The target is a C2 domain-containing protein from bdelloid rotifers, and the sequence used here may be just one domain of it. Its site is a set of strands and the loops beside them, offering charged side chains among aromatic and aliphatic ones. The binder is a nanobody, numbered sequentially along its chain rather than by an antibody scheme.

Target sequence: MNVIQVNNDLGDNDLEVTILRGINLPVPSGFSSATLETYVMIEFPYPTETPQTGRTRHTVGSINAEYPESEHKFYIKRNDAKFRRLMSRKELKLAVFYKPGFLRSDRPLGTASIKLAALEQTCTIHESVDLFESEHKKKIEGKLEIKLRIKEALGQTKASDILPQRWLVIDRFEESVSSIVHI

Starting nanobody: QVQLVESGGGSVQAGGSLRLSCAASGNVSIIDRVGWFRQAPGKEREGVAALDLIDDETYYADSVKGRFTVSLDNAKNTVYLQMNSLKPEDTALYYCAARKKVTLDWREDESDYDYWGQGTQVTVSA

Structure prediction before any mutation:
């Protein structure tokens, strides 16, 4: 019998994206690892016409970057068949940018993506994804370590149908799902 | 489409202060940085200061650091440049400019600021 995993700290229609770190990020010509300022842009492909976006704060001085404001929540619609079909076809898009100076536009270091289809079967995706030069062209140095979380896998009955009024009355809850039974 | 209108220029004696305003209108949600530039007669336009609208970071040219301060009034969609301890060398036509938000389908672009105001004159007499 499979044990259902849940992330009880999330609402039914939350998707949390965490940029855990950059790993071995490439250093552009004219910079050093000590002076490189980077940040990560996030694009979640829902709604289709107005994708939701997020951006970390920047960090300096490391090709193994840890970003302030690394957690971003997006709205989803877990009970909508159109939404679930969209997740089966779409990817979360990511890009690392660097800042060459306040007089210059920020420039890309690389892009990454992660498939969202697994959210049908799991409530957590934790992966390191490769960086690419642009639009799935050449793989380049560096990776992003990211985590995506939803309360329950999209293919499961949502837990809130059991106790919806409890969450409206309680300022917060501290329950968490034990990961000891997850693969 | 974003429109930028500068105001607050004028004449002042050396050592004085002025505050410039850059009022933004139109689709302001598409910009992520506002910069101040200046151009003296016979010289190239130069960057003076900038404000990143996303992370609230401020930047200054070395020649104005410590004397100029950039700030934002979100309610009025207005960026200010407070200029203190003005010198005759600060005499110039001052522009505000705005940069579009970076997106994941960015394109190589030689232009670093997309929208420009008409400019406001600052004259500092000895």
């Amino acid at each position: 019998m499979n044990v259902i995993q849940v992330n009880n700290d999330l609402g039914d229609n939350d998707l949390e994206v965490t940029i855990l770190r950059g790993i071995n990020l490439p250093v552009p010509s004219g910079f050093s690892s000590a002076t490189l300022e980077t940040y990560v842009m996030i694009e979640f492909p829902y709604p289709t016409e107005t994708p939701q976006t997020g951006r970390t704060r920047h960090t300096v001085g490391s090709i193994n970057a840890e970003y302030p404001e690394s957690e971003h929540k997006f709205y989803i619609k877990r009970n909508d068949a159109k939404f679930r079909r969209l997740m089966s076809r779409k990817e979360l898009k990511l890009a690392v940018f660097y800042k060459p100076g306040f007089l210059r536009s920020d420039r890309p270091l690389g892009t990454a993506s992660i498939k969202l289809a697994a959210l049908e079967q799991t409530c957590t995706i934790h992966e390191s994804v490769d960086l690419f030069e642009s639009e799935h062209k050449k793989k380049i140095e560096g990776k992003l370590e990211i985590k995506l979380r939803i309360k329950e896998a999209l293919g499961q009955t949502k837990a809130s149908d059991i106790l919806p009024q409890r969450w409206l009355v309680i300022d917060r809850f501290e329950e968490s799902v034990s990961s000891i039974v997850h693969i | 489409q974003v429109q930028l209108v500068e105001s607050g220029g004028g004449s002042v004696q050396a050592g004085g202060s002025l505050r410039l305003s850059c009022a933004a209108s139109g689709n302001v949600s598409i910009i992520d940085r506002v910069g101040w530039f200046r151009q003296a007669p016979g010289k190239e336009r130069e960057g003076v200061a900038a404000l990143d609208l996303i992370d609230d970071e401020t930047y200054y040219a070395d020649s104005v650091k410590g004397r100029f301060t950039v700030s934002l009034d979100n309610a009025k969609n207005t960026v200010y440049l407070q200029m203190n301890s003005l010198k005759p060398e600060d005499t110039a036509l001052y522009y505000c400019a705005a940069r579009k938000k970076v997106t994941l389908d960015w394109r190589e672009d030689e232009s670093d600021y997309d929208y420009w105001g008409q400019g406001t004159q600052v004259t500092v007499s000895a």

At the outset, the binder's CDR2 lies against target R55, R57, H58 and K99. Its CDR3 reaches across target M41, F97 and P108 and along the loop from F102 to D106. Every structure and binding effect below, however believable, is computed rather than measured. Each candidate carries one substitution and is compared with the parent, the best design up to that point.

True or false: D55S would boost the binder's predicted affinity for the target. In CDR2, D55 forms salt bridges with target R55 and K99, hydrogen-bonds to H58, and meets R57 through packing and a backbone hydrogen bond.

False; predicted affinity goes down. The candidate finds no reliable binding pose, so its contacts cannot be read. Serine has no charge to offer this basic patch, which probably explains the loss.

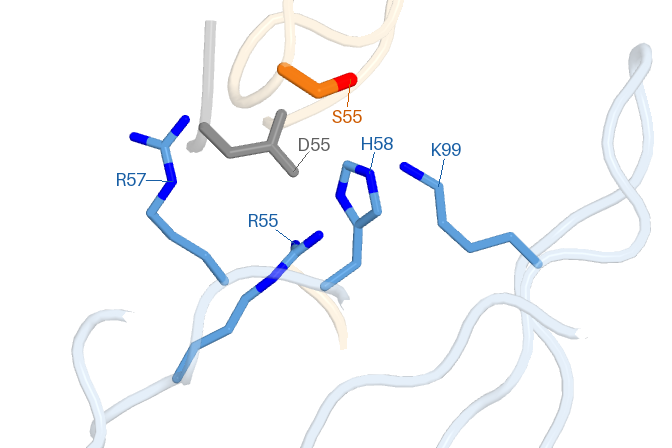
D55S beside target R55, R57, H58 and K99, with the old side chain in gray, the new one in orange and target residues in blue. Only one of the repeated predictions is pictured each time, with dashes for its possible hydrogen bonds; the text counts only contacts that most of the models share.

Suppose L104P were introduced into CDR3, where L104 rests against target M41, E43, K93, L94 and A95. What would happen to binding?

It is predicted to weaken, and the model cannot place the binder with confidence. Proline probably covers less of this strand surface than leucine does, and it may also bend the loop.

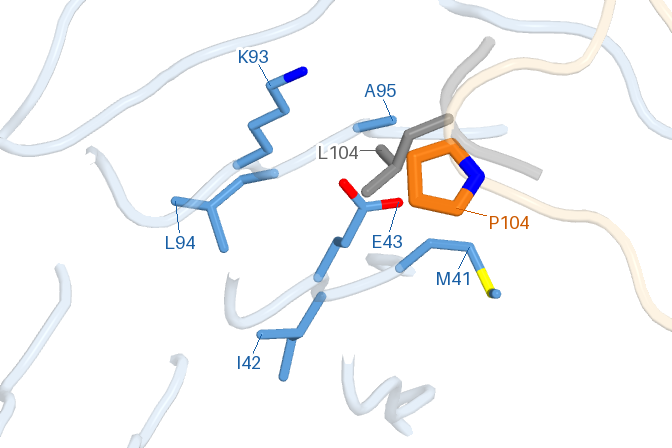
L104P with target M41, E43, K93 and A95 among the residues around it.

Does the D52W variant enhance predicted binding? The binder's D52, in CDR2, pairs with the positive charges of target R55 and K99.

No, it reduces predicted binding, and no dependable pose emerges. A large neutral ring is likely a poor replacement for a small acid between basic side chains.

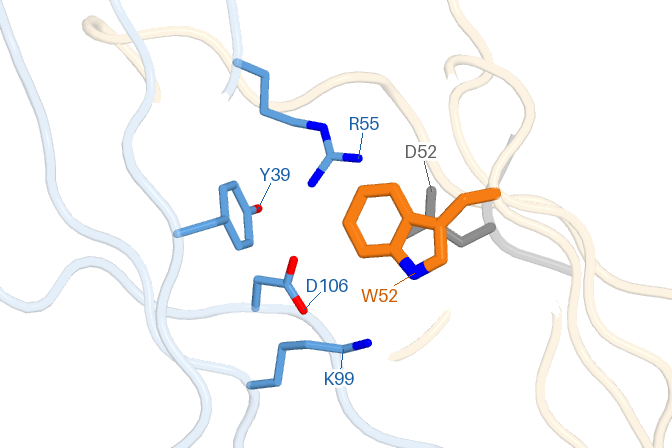
D52W near target Y39, R55, K99 and D106.

Is S111F expected to be affinity-enhancing or affinity-reducing? S111, in CDR3, only grazes target S105.

It is expected to be reducing. The pose becomes uncertain, and the serine's faint contact does not explain why. The bulky ring may crowd the target or disturb the shape of CDR3.

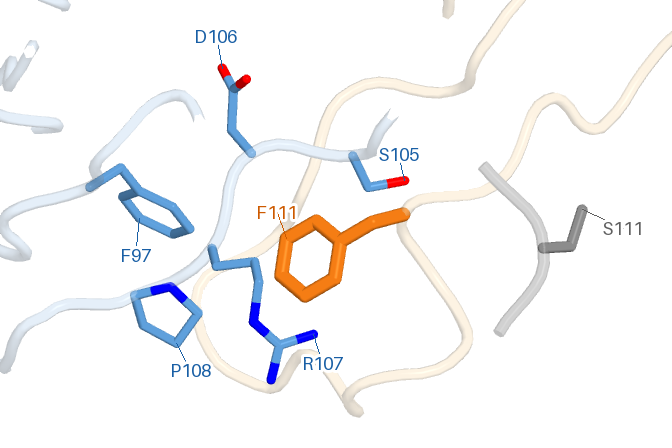
S111F laid onto the parent's pose, with target F97, S105, D106, R107 and P108.

True or false: R33P would raise the computed affinity. In CDR1, R33 makes a salt bridge with target D106 but also sits near the like charge of target K99.

False; computed affinity stays about level, so the parent is retained. Proline makes no lasting contact with the target. Elsewhere, binder R99 loses its bridge to target D106 and binder D52 its bridge to target R55, while some hydrogen bonds rearrange. Relief from repulsion may offset the lost attraction.

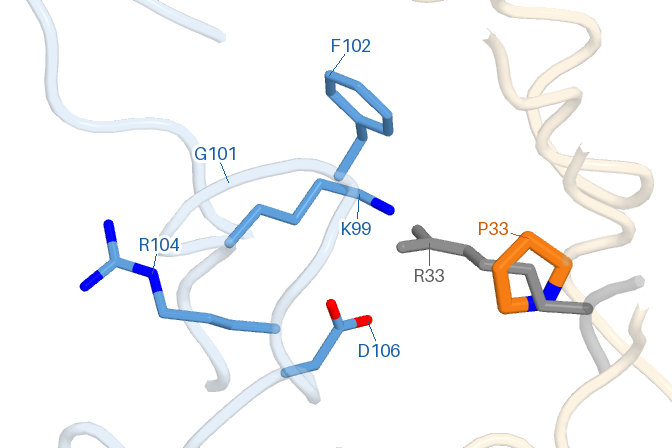
R33P near target K99, G101, F102, R104 and D106.

Suppose S111P were made, replacing the CDR3 serine that brushes target S105. How would binding respond?

It is predicted to improve, and this candidate becomes the parent. Proline hardly touches S105 either, but other contacts shift. Binder V102 now meets target Y39 and binder R33 bonds to the backbone of target G101, while the D52 bridge to target R55 and some hydrogen bonds lapse. The benefit is probably indirect, with a compact ring steadying the loop where phenylalanine's bulk did not suit.

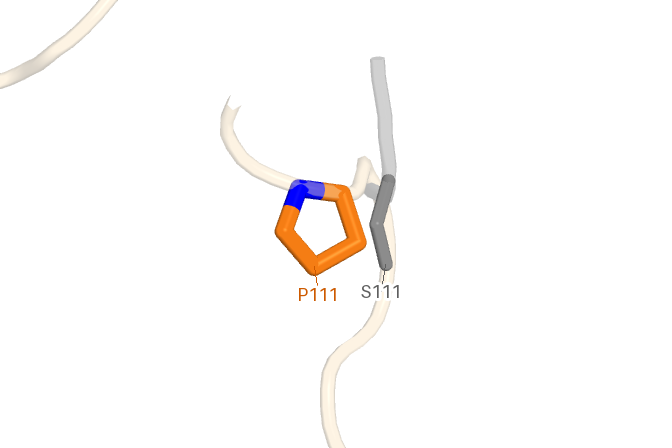
S111P, with no target residue close enough to be drawn.

Does E108W strengthen binding in the model? The binder's E108, in CDR3, forms a salt bridge with target R107.

No, modelled binding weakens. Tryptophan only skims target R107 and E135, and binder D55 and L104 lose contact with target R55 and M41, respectively. The ring apparently finds too little packing to repay the lost charge pair.

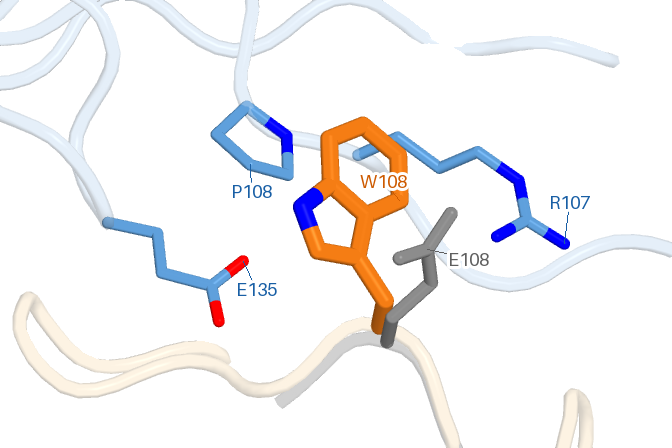
E108W beside target R107, P108 and E135.

Is D112P expected to raise or lower affinity? In CDR3, D112 lies against target R104 and S105 and hydrogen-bonds to the S105 backbone.

It is expected to raise it, and the substitution is carried forward. Proline gives up the hydrogen bond and nestles against target L103 and R104. Binder D32 moves out of range of the like-charged target D106, and both D32 and D52 gain salt bridges to target R55. Adjacent prolines may hold CDR3 in a shape that seats the whole binder better.

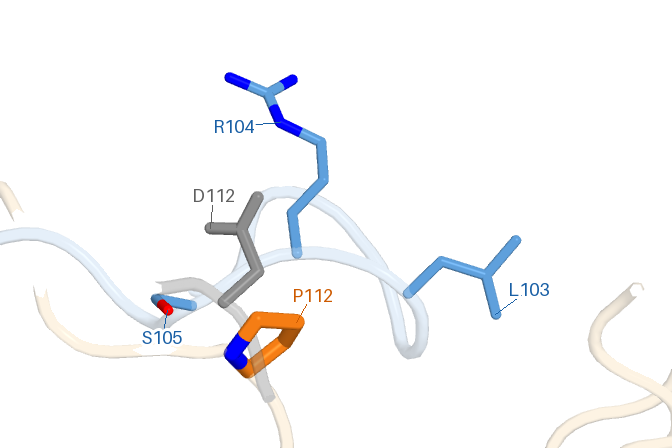
D112P against target L103, R104 and S105.

True or false: Y59Q would increase predicted affinity. In the parent, this CDR2 tyrosine hydrogen-bonds to target K99 and leans on F102.

True, predicted affinity goes up, and the candidate becomes the parent. Glutamine keeps the contact with F102 but loses the hydrogen bond, so the contacts do not explain the gain. A slimmer, more flexible side chain may simply fit more easily here.

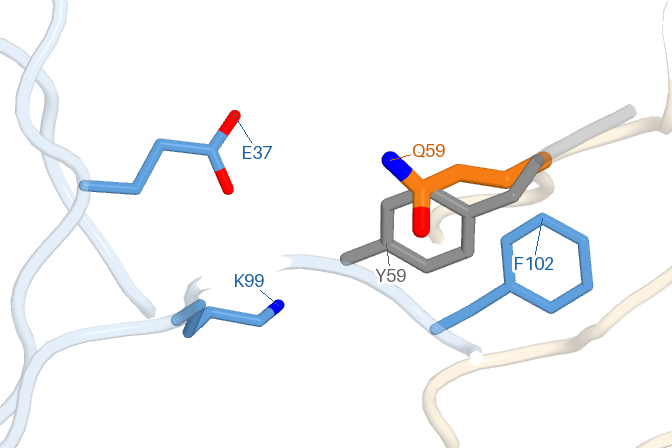
Y59Q near target E37, K99 and F102.

Suppose E57I were introduced into CDR2. The binder's E57 touches target H58 and pairs with target K99, but lies close to the acidic target E37. What would happen to binding?

It is predicted to weaken sharply. Isoleucine keeps only the H58 contact, and binder V102 slips off target Y39 and M41. Attraction to the lysine seems to matter more than repulsion from E37, although the branched side chain could also be at fault.

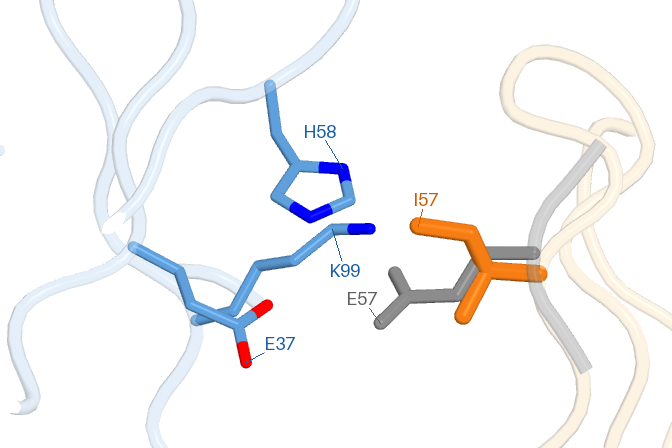
E57I among target E37, H58 and K99.

Does the R99K variant enhance computed binding? The binder's R99, in CDR3, bridges to target D106 while sitting near the positive target R55.

Yes, it enhances computed binding, and it is kept. Lysine preserves the bridge, packs against D106 and no longer approaches R55 closely. Binder Q59 also gains a hydrogen bond to the backbone of target F102. The smaller charged group probably keeps the attraction with less repulsion.

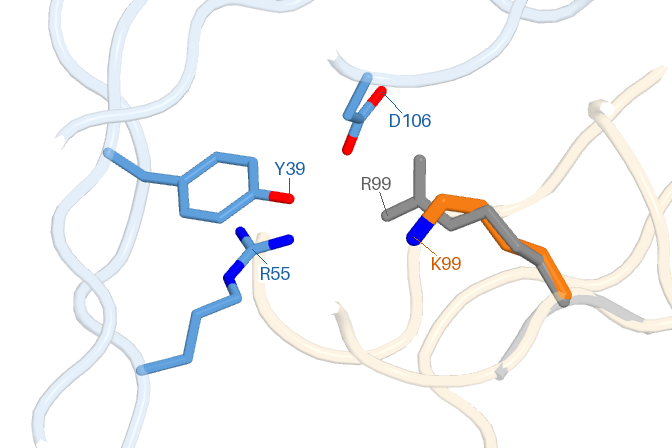
R99K with target Y39, R55 and D106.

Is D55A expected to be affinity-enhancing or affinity-reducing? In this parent, binder D55 bridges to target R55 and K99, and both packs against and hydrogen-bonds to R57 and H58.

It is expected to be strongly reducing. Alanine retains only the backbone hydrogen bond to R57. Binder K99 also loses its bridge to target D106, and small contact gains elsewhere do not compensate. The aspartate's side chain appears to anchor more than its immediate surroundings.

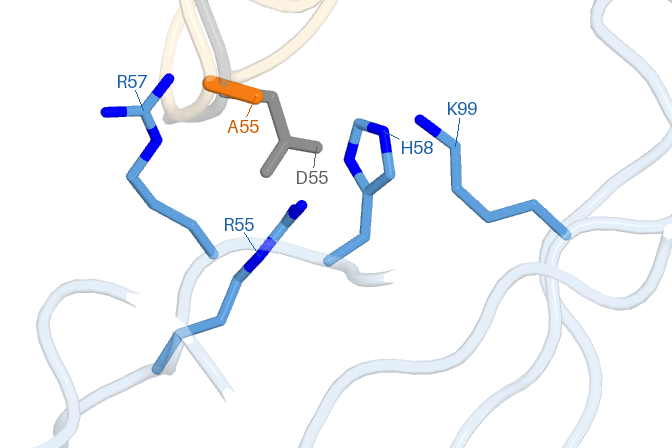
D55A beside target R55, R57, H58 and K99.

True or false: P112L would boost modelled affinity. The binder's P112 sits against target L103 and R104.

False; modelled affinity drops. Leucine keeps those contacts and reaches S105 as well, yet binder E110, Q59 and K99 lose polar links to target S105, F102 and D106, respectively. Since proline outperforms both aspartate and leucine here, its hold on the backbone probably matters more than added contact.

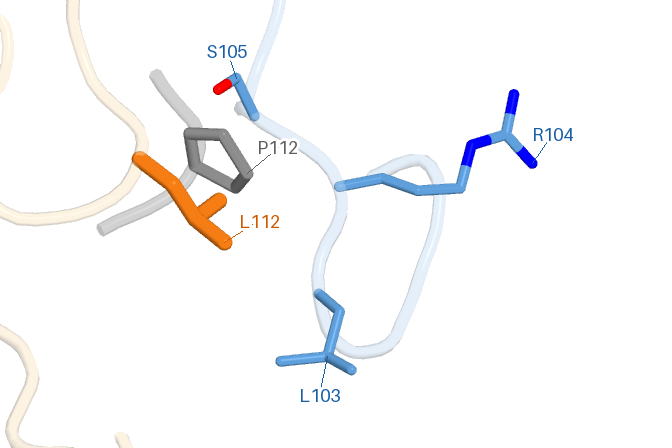
P112L against target L103, R104 and S105.

Suppose D55N were introduced, putting an amide of similar shape in place of the acid that engages target R55, R57, H58 and K99. What would become of binding?

It is predicted to weaken, though less than with alanine. Asparagine still touches R57 and H58 and keeps the hydrogen bonds to H58, but the salt bridges vanish, as does the one from binder D52 to target R55. This suggests that shape and hydrogen bonding help, but cannot replace the charge.

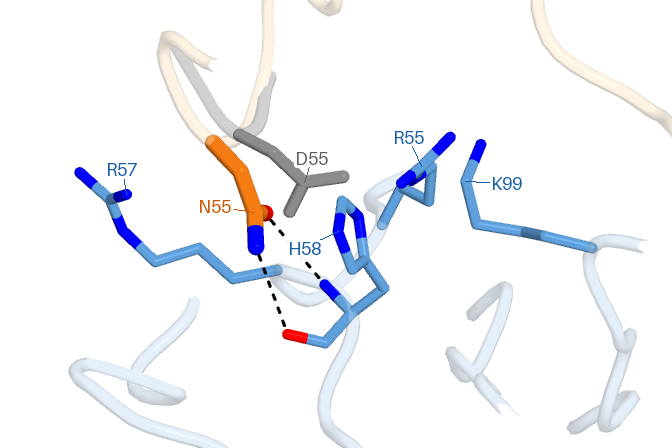
D55N beside target R55, R57, H58 and K99.

Does K99S in the binder improve predicted binding? This CDR3 lysine lies against target D106 and forms a salt bridge with it.

No, it greatly reduces predicted binding. Serine holds no consistent contact, binder I54 leaves target R57, and binder P111 loses its backbone bond to target S105. A short, neutral side chain evidently cannot engage D106 as lysine or arginine does.

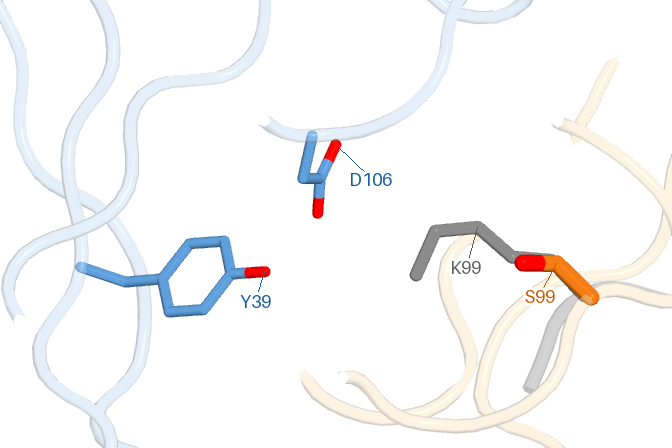
Binder K99S near target Y39 and D106.

Is D55T expected to help or harm affinity? It replaces the CDR2 aspartate held among target R55, R57, H58 and K99.

It is expected to do considerable harm, and no trustworthy pose is found. Like serine, alanine and asparagine, threonine lacks the negative charge, and its branching may be a further handicap.

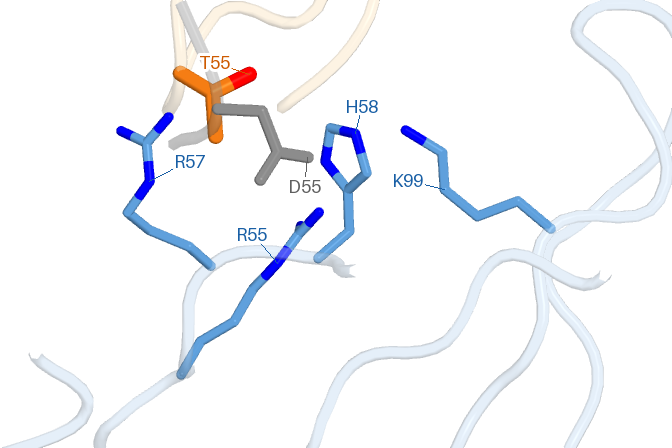
D55T beside target R55, R57, H58 and K99.

True or false: K99A, replacing the binder lysine that pairs with target D106, would boost predicted affinity.

False; predicted affinity falls steeply. Alanine has no stable contact with the target, and binder I54 again loses target R57. The resemblance to serine's result points to the loss of a long, positive side chain as the cause.

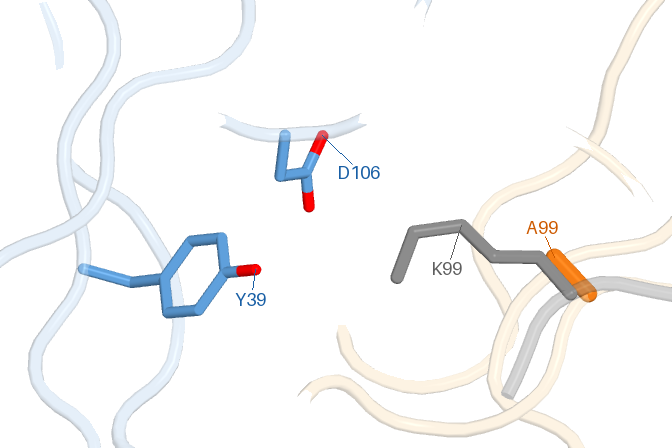
Binder K99A near target Y39 and D106.

The best design combines S111P, D112P, Y59Q and R99K. It is predicted to bind far better than the starting nanobody, and its interface is modelled with confidence.

Final nanobody: QVQLVESGGGSVQAGGSLRLSCAASGNVSIIDRVGWFRQAPGKEREGVAALDLIDDETQYADSVKGRFTVSLDNAKNTVYLQMNSLKPEDTALYYCAAKKKVTLDWREDEPPYDYWGQGTQVTVSA

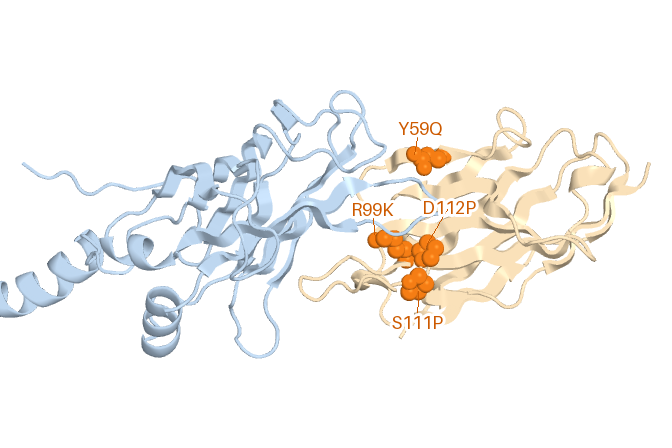
The final complex, with the target in pale blue, the binder in pale orange and the side chains that differ from the start as orange spheres.

For this target, the predictions favor an acidic CDR2 facing the basic patch at target R55 and K99. Binder position 55 wants aspartate, and the acids at 52 and 57 are worth keeping, though each is tested against only one replacement. In CDR3, they favor a positive side chain at 99 for target D106, preferably lysine, and glutamate at 108 for target R107. Binder R33 also reaches D106 but appears dispensable in the starting design.

Around these charges, the predictions favor leucine over proline at binder 104, against target M41, and glutamine over tyrosine at 59, beside target F102. Binder V102 and W106 cover target F97, and binder F37 covers target L103, although these positions are untested. Prolines suit 111 and 112, probably by shaping the loop. The changes to avoid are neutral residues at 55 or 99, isoleucine at 57, leucine at 112, and large aromatic rings at 52, 108 or 111.